# Supplementary Note: Sequence Changes at the Interface of a Thioesterase Minibinder

## The covered surface

The target was a bacterial thioesterase, a member of a broad class of enzymes that hydrolyse thioester bonds. The binder, a 66-residue minibinder, covered one face of it: a helix running from about N31 to W46, the neighbouring strand from I59 to Y69, and the loop at R70 to P72. This surface mixed nonpolar patches (A32, V35, W60, V62) with charged groups (R36, D40, R64, D68).

Target sequence: MSAGGTRPARPFQQRRTATAADIDELGHVNNAVYVRWIQDIATAHWRAVAPASAQENHIWVVVRHEIDYRKPTLPGEEVILSTWVGSPQGARFDRFVEITGPDGDVRVAARTWWALLDRQTMRPLRVRGDLVAPFRS

Starting binder: MLRFPYDEIEKIINKAFGKTVILEAFSYEGKNYVEVTVHDRDSGKSLVYVFRLEDGRYVFVVELER

This is the structural model for those sequences.
Amino acid sequence: MSAGGTRPARPFQQRRTATAADIDELGHVNNAVYVRWIQDIATAHWRAVAPASAQENHIWVVVRHEIDYRKPTLPGEEVILSTWVGSPQGARFDRFVEITGPDGDVRVAARTWWALLDRQTMRPLRVRGDLVAPFRS
Amino acid sequence: MLRFPYDEIEKIINKAFGKTVILEAFSYEGKNYVEVTVHDRDSGKSLVYVFRLEDGRYVFVVELER
């Protein structure tokens, strides 16, 4: 069970292979690309597990990222992105992403806080258990 | 989901090898900002850059040490 950031046994995952467009002049994945990947897997997880009505009525906005850039990723390498949620606090809900290489080493580790808004009014909404449960199934 | 736009911030992030980057959005006096902190775990020092959103672009405001 995830308890405030503990990695679950079977997190939501995506595989990605670095393309030439992802590579900077130093010959590895551009650090800004990882931010896009982190946000992409969060979006994919929400779209995969949330009921259609929840998706229709809610918007998540990023309020904070904390990102550790530990090891580079080279052109053509496949990485695994793994993501899981932490514990909500008011309108905010933290999420973890780990990006691992074929050797199993963590290349990038991130924690992102998302704020929940009502889609029509754009006002913050408290994150309640019915929105949490799909992420933990 | 709404995301951080990173046009002018990208240069800072791309120089942060082996470091921790913190990106945080805030509002002050009706304007939207992003605070970018680059933290060096080995030295314990941080550089903090503040950007303000103007006409769809982030404009540099100030650099601080912590």

The binder met the target's helix with its N-terminal segment (M1 to Y6) and its helix 1, while its first strand (G18 to A25) paired with the target strand. Each variant below was built on the incumbent, the best design so far, and replaced it only if it scored higher. Structures and outcomes alike were computed; no predicted change in binding was checked by experiment.

## Helix 1, the first strand and the adjoining loop

The first variant combined I13S and E24K, and it scored below the starting design, which stayed the incumbent. I13, in binder helix 1, had lain against target N31, A32 and Y69; S13 kept only the backbone hydrogen bond to N31. On the first strand, E24 had formed a salt bridge with target R64, and K24 placed a like charge there. Lost nonpolar contact and charge repulsion probably both contributed.

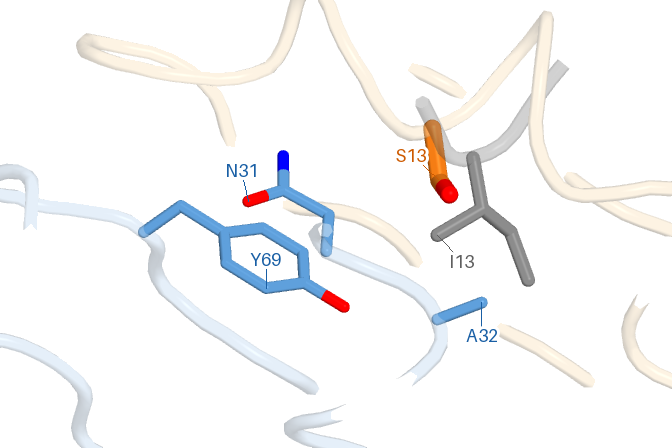
Close-up of I13S with target N31, A32 and Y69; the old side chain is gray, the new one orange and the target's residues blue. Only one of the repeated predictions is pictured each time, with dashes for its possible hydrogen bonds; a bond that most other predictions lack is treated as absent in the text.

F4L, V21I and L23I came next, and together they made a poorer predicted binder. In the N-terminal loop, F4 had covered target V62, V63, R64 and H65, whereas L4 only grazed V35, Q39 and H65. I21 and I23 kept the strand pairing and side-chain contacts of the residues they replaced. The smaller side chain at position 4 may therefore have mattered most, though no variant isolated it. The incumbent was unchanged.

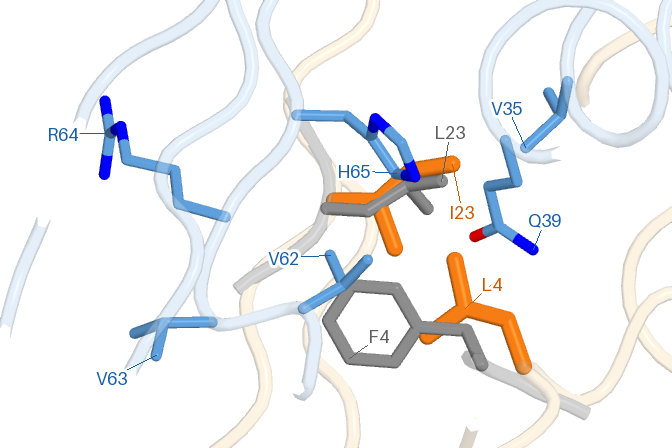
Close-up of F4L and L23I, with target V35, Q39, V62, V63, R64 and H65.

P5E and F17Q gave a variant that scored above the incumbent and replaced it. F17, in the loop after helix 1, had made only slight contact with the target; the Q17 side chain hydrogen-bonded to the backbone of target Y69 and rested on P72. A polar side chain plausibly suited this exposed backbone. E5 touched nothing on the target, but its share in the gain could not be separated.

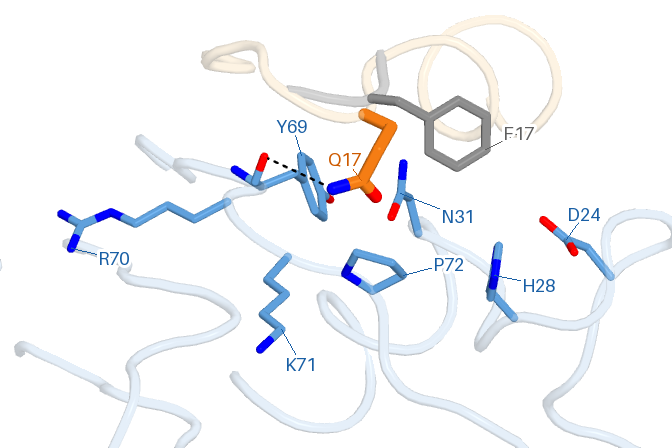
Close-up of F17Q near target D24, H28, N31, Y69, R70, K71 and P72.

## The N-terminus and the strand facing H65

With M1E, T20N and L23W, the next variant fell far below the incumbent and was dropped. M1 had sat among target A42, T43, W46, W60 and W114, and E1 lost them all; a charged group is a poor match for so nonpolar a pocket. N20 preserved the hydrogen bond to target D68. W23 still paired with H65 and reached V62, V63 and R64, but lost V35. Nearby, L2 also gave up its backbone bond to target W60. Which mutation did the most harm was unclear.

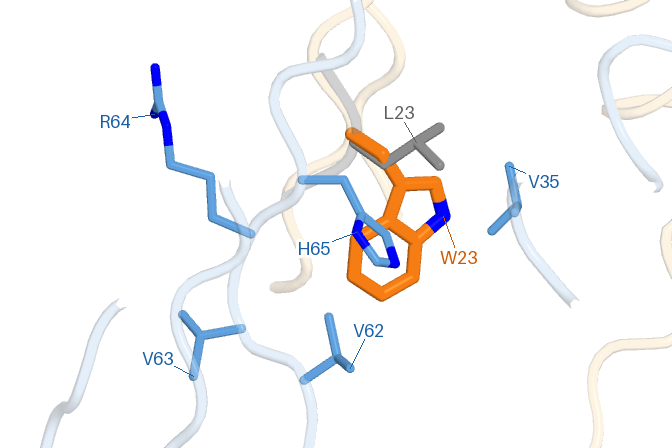
Close-up of L23W with target V35, V62, V63, R64 and H65.

The variant carrying E10M and A25P was a poorer predicted binder, so the incumbent stood. E10, on helix 1, had paired with target R36 and touched A32; the uncharged M10 could not form that salt bridge and only brushed N30. At the end of the first strand, P25 lost the backbone hydrogen bond that A25 had made with target V63. Either loss could explain the result.

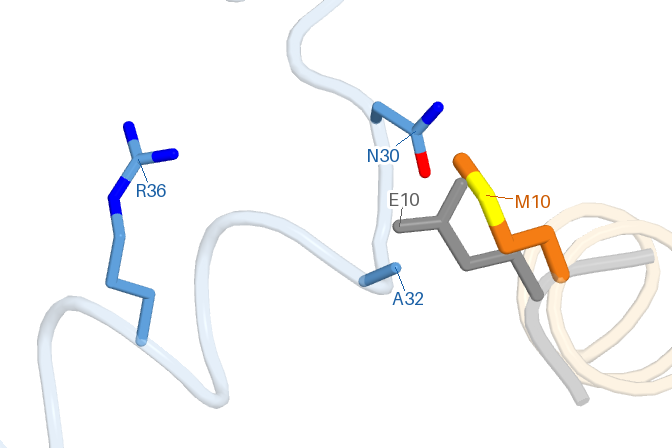
Close-up of E10M with target N30, A32 and R36.

I13T, L23H and A25G together scored far below the incumbent, which was retained. T13, like S13 before it, kept the backbone bond to target N31 but lost the contacts with N31, A32 and Y69, as might be expected of a smaller, more polar side chain. H23 still paired with target H65 but no longer reached V35. G25 kept its backbone pairing with V63, so that bond does not account for the drop.

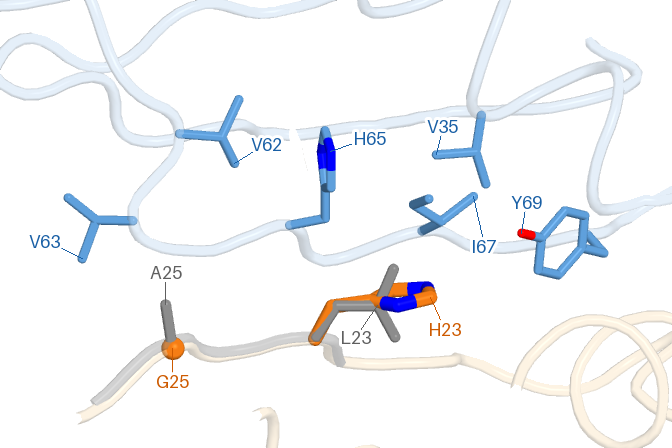
Close-up of L23H and A25G, with target V35, V62, V63, H65, I67 and Y69.

F4K and E24S produced another variant that ranked below the incumbent and was not kept. F4 had covered target V62, V63 and H65, while K4 settled on nothing. S24 lost the salt bridge with target R64. M1 also let go of A42, T43 and W46. A charged residue in place of an aromatic one, and a neutral one in place of an acid, both plausibly cost predicted affinity.

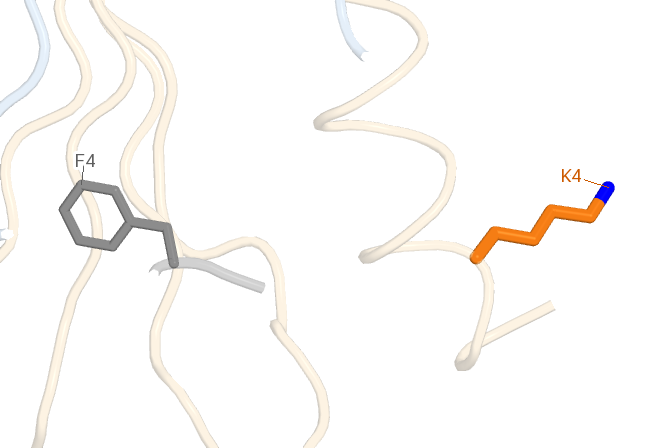
Close-up of F4K, the old binder laid onto the new pose, with no target residue near enough to be drawn.

## The N-terminal loop beside the target's helix

Far below the incumbent came the variant with R3Q and A16L, and it was set aside. R3 had formed a salt bridge with target D40 and a hydrogen bond to the backbone of R36; Q3 instead hydrogen-bonded to Q39 and D40. L16, on helix 1, gained a backbone bond to target N31, yet N14 lost its bond to N30 and L23 its contact with V35. The contacts did not show which mutation was responsible.

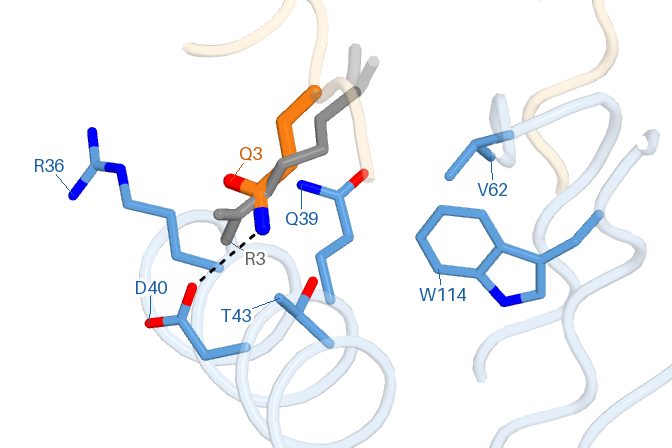
Close-up of R3Q with target R36, Q39, D40, T43, V62 and W114.

R3P, Y6E and A25D left the score about level with the incumbent, which was kept. P3 and E6 made no lasting contact with the target, and M1 lost A42, T43 and W46, while D25 kept its pairing with V63. So many lost contacts would suggest a weaker predicted binder, and the contacts do not explain why the score held.

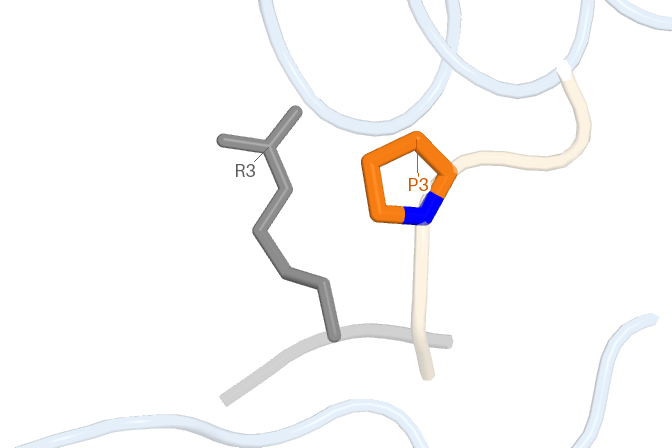
Close-up of R3P, the old binder laid onto the new pose, with no target residue near enough to be drawn.

The variant with R3K and F4Y also scored on a par with the incumbent and was not carried forward. Neither K3 nor Y4 held a contact with the target, and M1 again lost A42, T43 and W46. With K3, as with P3, the salt bridge to D40 disappeared without a clear penalty, so its loss alone is a doubtful explanation for the R3Q result.

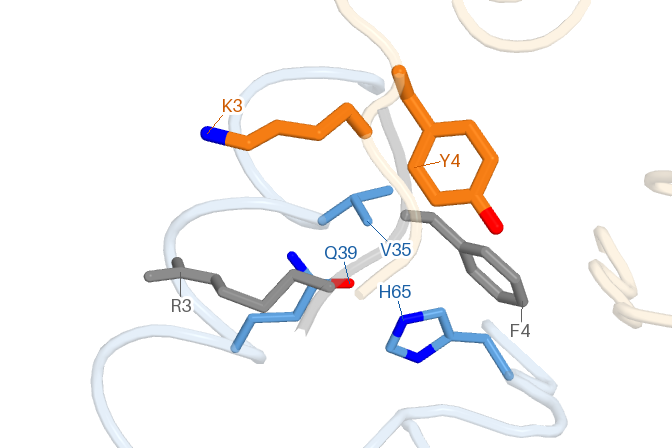
Close-up of R3K and F4Y, the old binder laid onto the new pose, with target V35, Q39 and H65.

F4V and I13L made a better predicted binder, which became the incumbent. V4 hydrogen-bonded through its backbone to target Q39 and touched V62, a narrower footprint than F4 had. L13 kept the backbone bond to N31 and its contacts with N31 and A32, though not with Y69. E5 and D7 now both formed salt bridges with target R36, and this pairing of opposite charges may have helped. The two mutations were not tested apart.

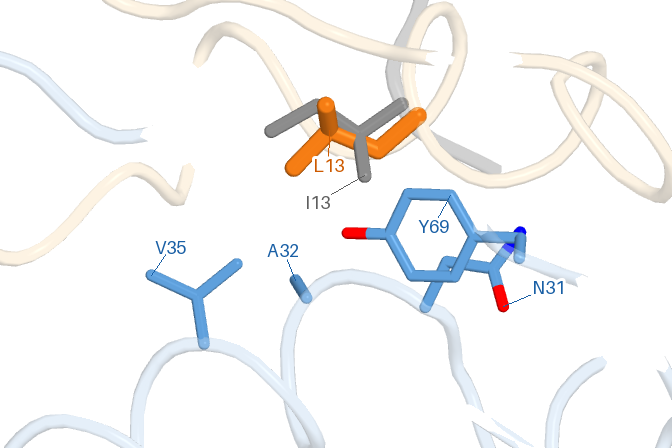
Close-up of I13L with target N31, A32, V35 and Y69.

## The strand end near V62 and the helix 1 surface

A25N, L53I and V59E scored above the incumbent and were carried forward. The N25 side chain hydrogen-bonded to the backbone of target V62 while the pairing with V63 remained, a likely benefit of a polar side chain here. I53 and E59, on binder strands 3 and 4, touched nothing on the target, but their contribution was not ruled out.

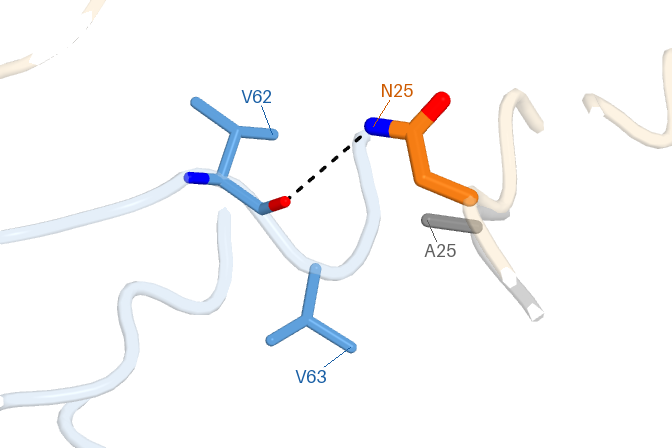
Close-up of A25N with target V62 and V63.

E10K and S27V brought no clear change, and the incumbent stayed. E10 had hydrogen-bonded to target N30; K10 only skimmed N30 and A32. V27, like S27, lay clear of the target. In this background E10 no longer paired with R36, which may be why reversing its charge mattered little.

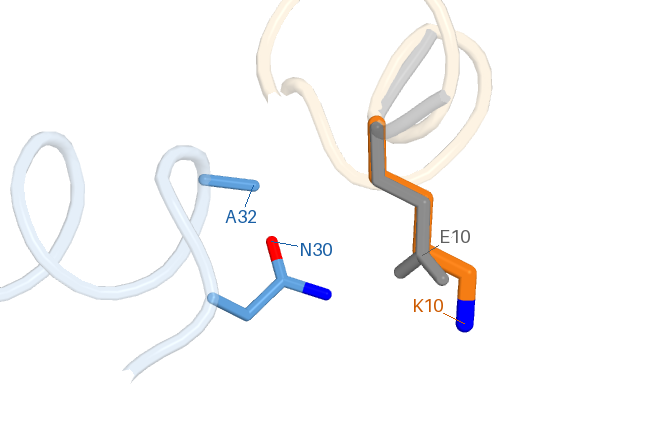
Close-up of E10K with target N30 and A32.

The variant with L2Y and V4F scored below the incumbent and was rejected. L2 had rested on target I59 and V61 and paired through its backbone with W60; Y2 kept only V61. F4 retained the backbone bond to target Q39. The bulkier Y2 may have fitted less well, but the two mutations were not separated.

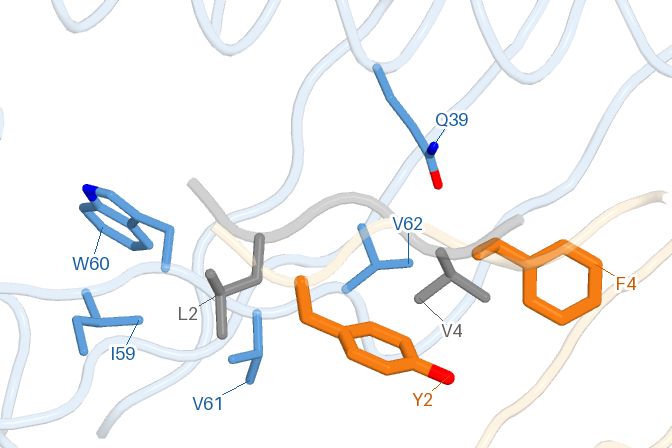
Close-up of L2Y and V4F, with target Q39, I59, W60, V61 and V62.

E24G and N25I yielded a much poorer predicted binder, leaving the incumbent in place. G24 could not form the salt bridge with target R64, and I25 lost the side-chain hydrogen bond to the backbone of V62 while keeping its pairing with V63. Losing a charge and a polar group together probably explains much of the drop.

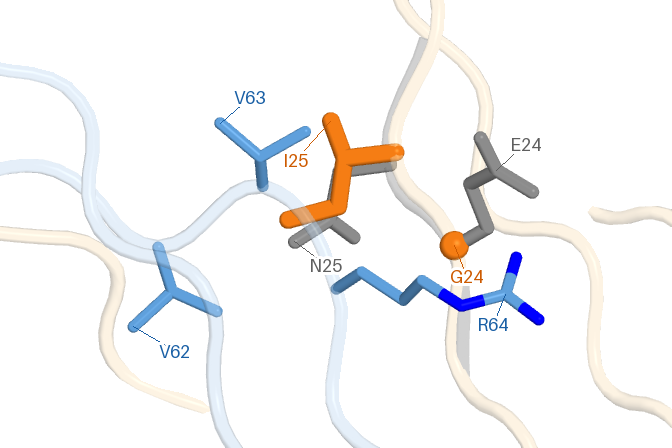
Close-up of N25I and E24G, with target V62, V63 and R64.

V4F, Y58A and the binder's own V62D formed a variant that ranked below the incumbent and was not adopted. F4 gained contact with target V62 and H65, but Y6 lost V35 and H65, and D7 lost its salt bridge with R36. Positions 58 and 62, on binder strand 4, had not touched the target before or after, so the contacts offer only a partial explanation.

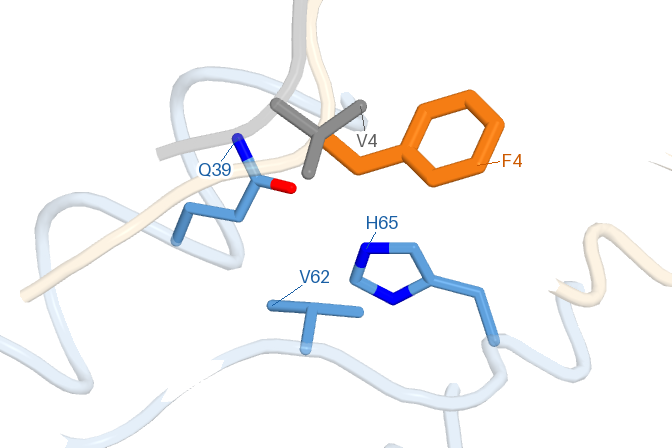
Close-up of V4F with target Q39, V62 and H65.

## The final design

The best design overall was therefore the one carrying P5E, F17Q, F4V, I13L, A25N, L53I and V59E. It scored far above the starting binder.

Final binder: MLRVEYDEIEKILNKAQGKTVILENFSYEGKNYVEVTVHDRDSGKSLVYVFRIEDGRYEFVVELER

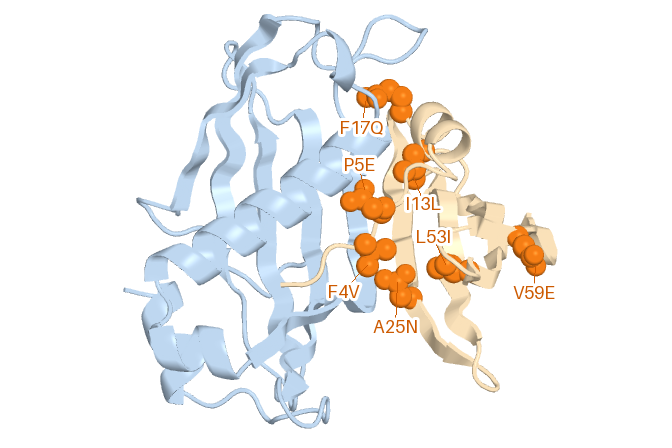
The whole final complex, target pale blue and binder pale orange, with side chains that differ from the start as orange spheres.

## What this target wants from a binder

The predictions favored a nonpolar N-terminus, with M1 among the target's tryptophans and L2 against I59 and V61, although M1 lost some of its contacts in two variants without a clear penalty. Position 13 favored a nonpolar side chain against N31 and A32; serine and threonine both appeared in poorer variants. At position 23, leucine outlasted isoleucine, tryptophan and histidine, always in combination with other mutations.

Position 24 called for an acid facing target R64: lysine, serine and glycine all came with lower scores. Position 25 favored asparagine, which reached the backbone of V62, while proline, glycine and isoleucine did worse in company. Q17 appeared to suit the backbone of Y69, and acids at positions 5 and 7 could pair with R36.

Position 4 was less settled. Valine was part of a gain, lysine and leucine of losses, and phenylalanine did not improve on valine. Position 3 tolerated proline and lysine, and position 10 tolerated lysine in the later background. The predictions advise against positive charge near R64, polar replacements at position 13, and mutations that disrupt pairing with the target strand. Because nearly every variant combined mutations, these remain preferences rather than proven rules.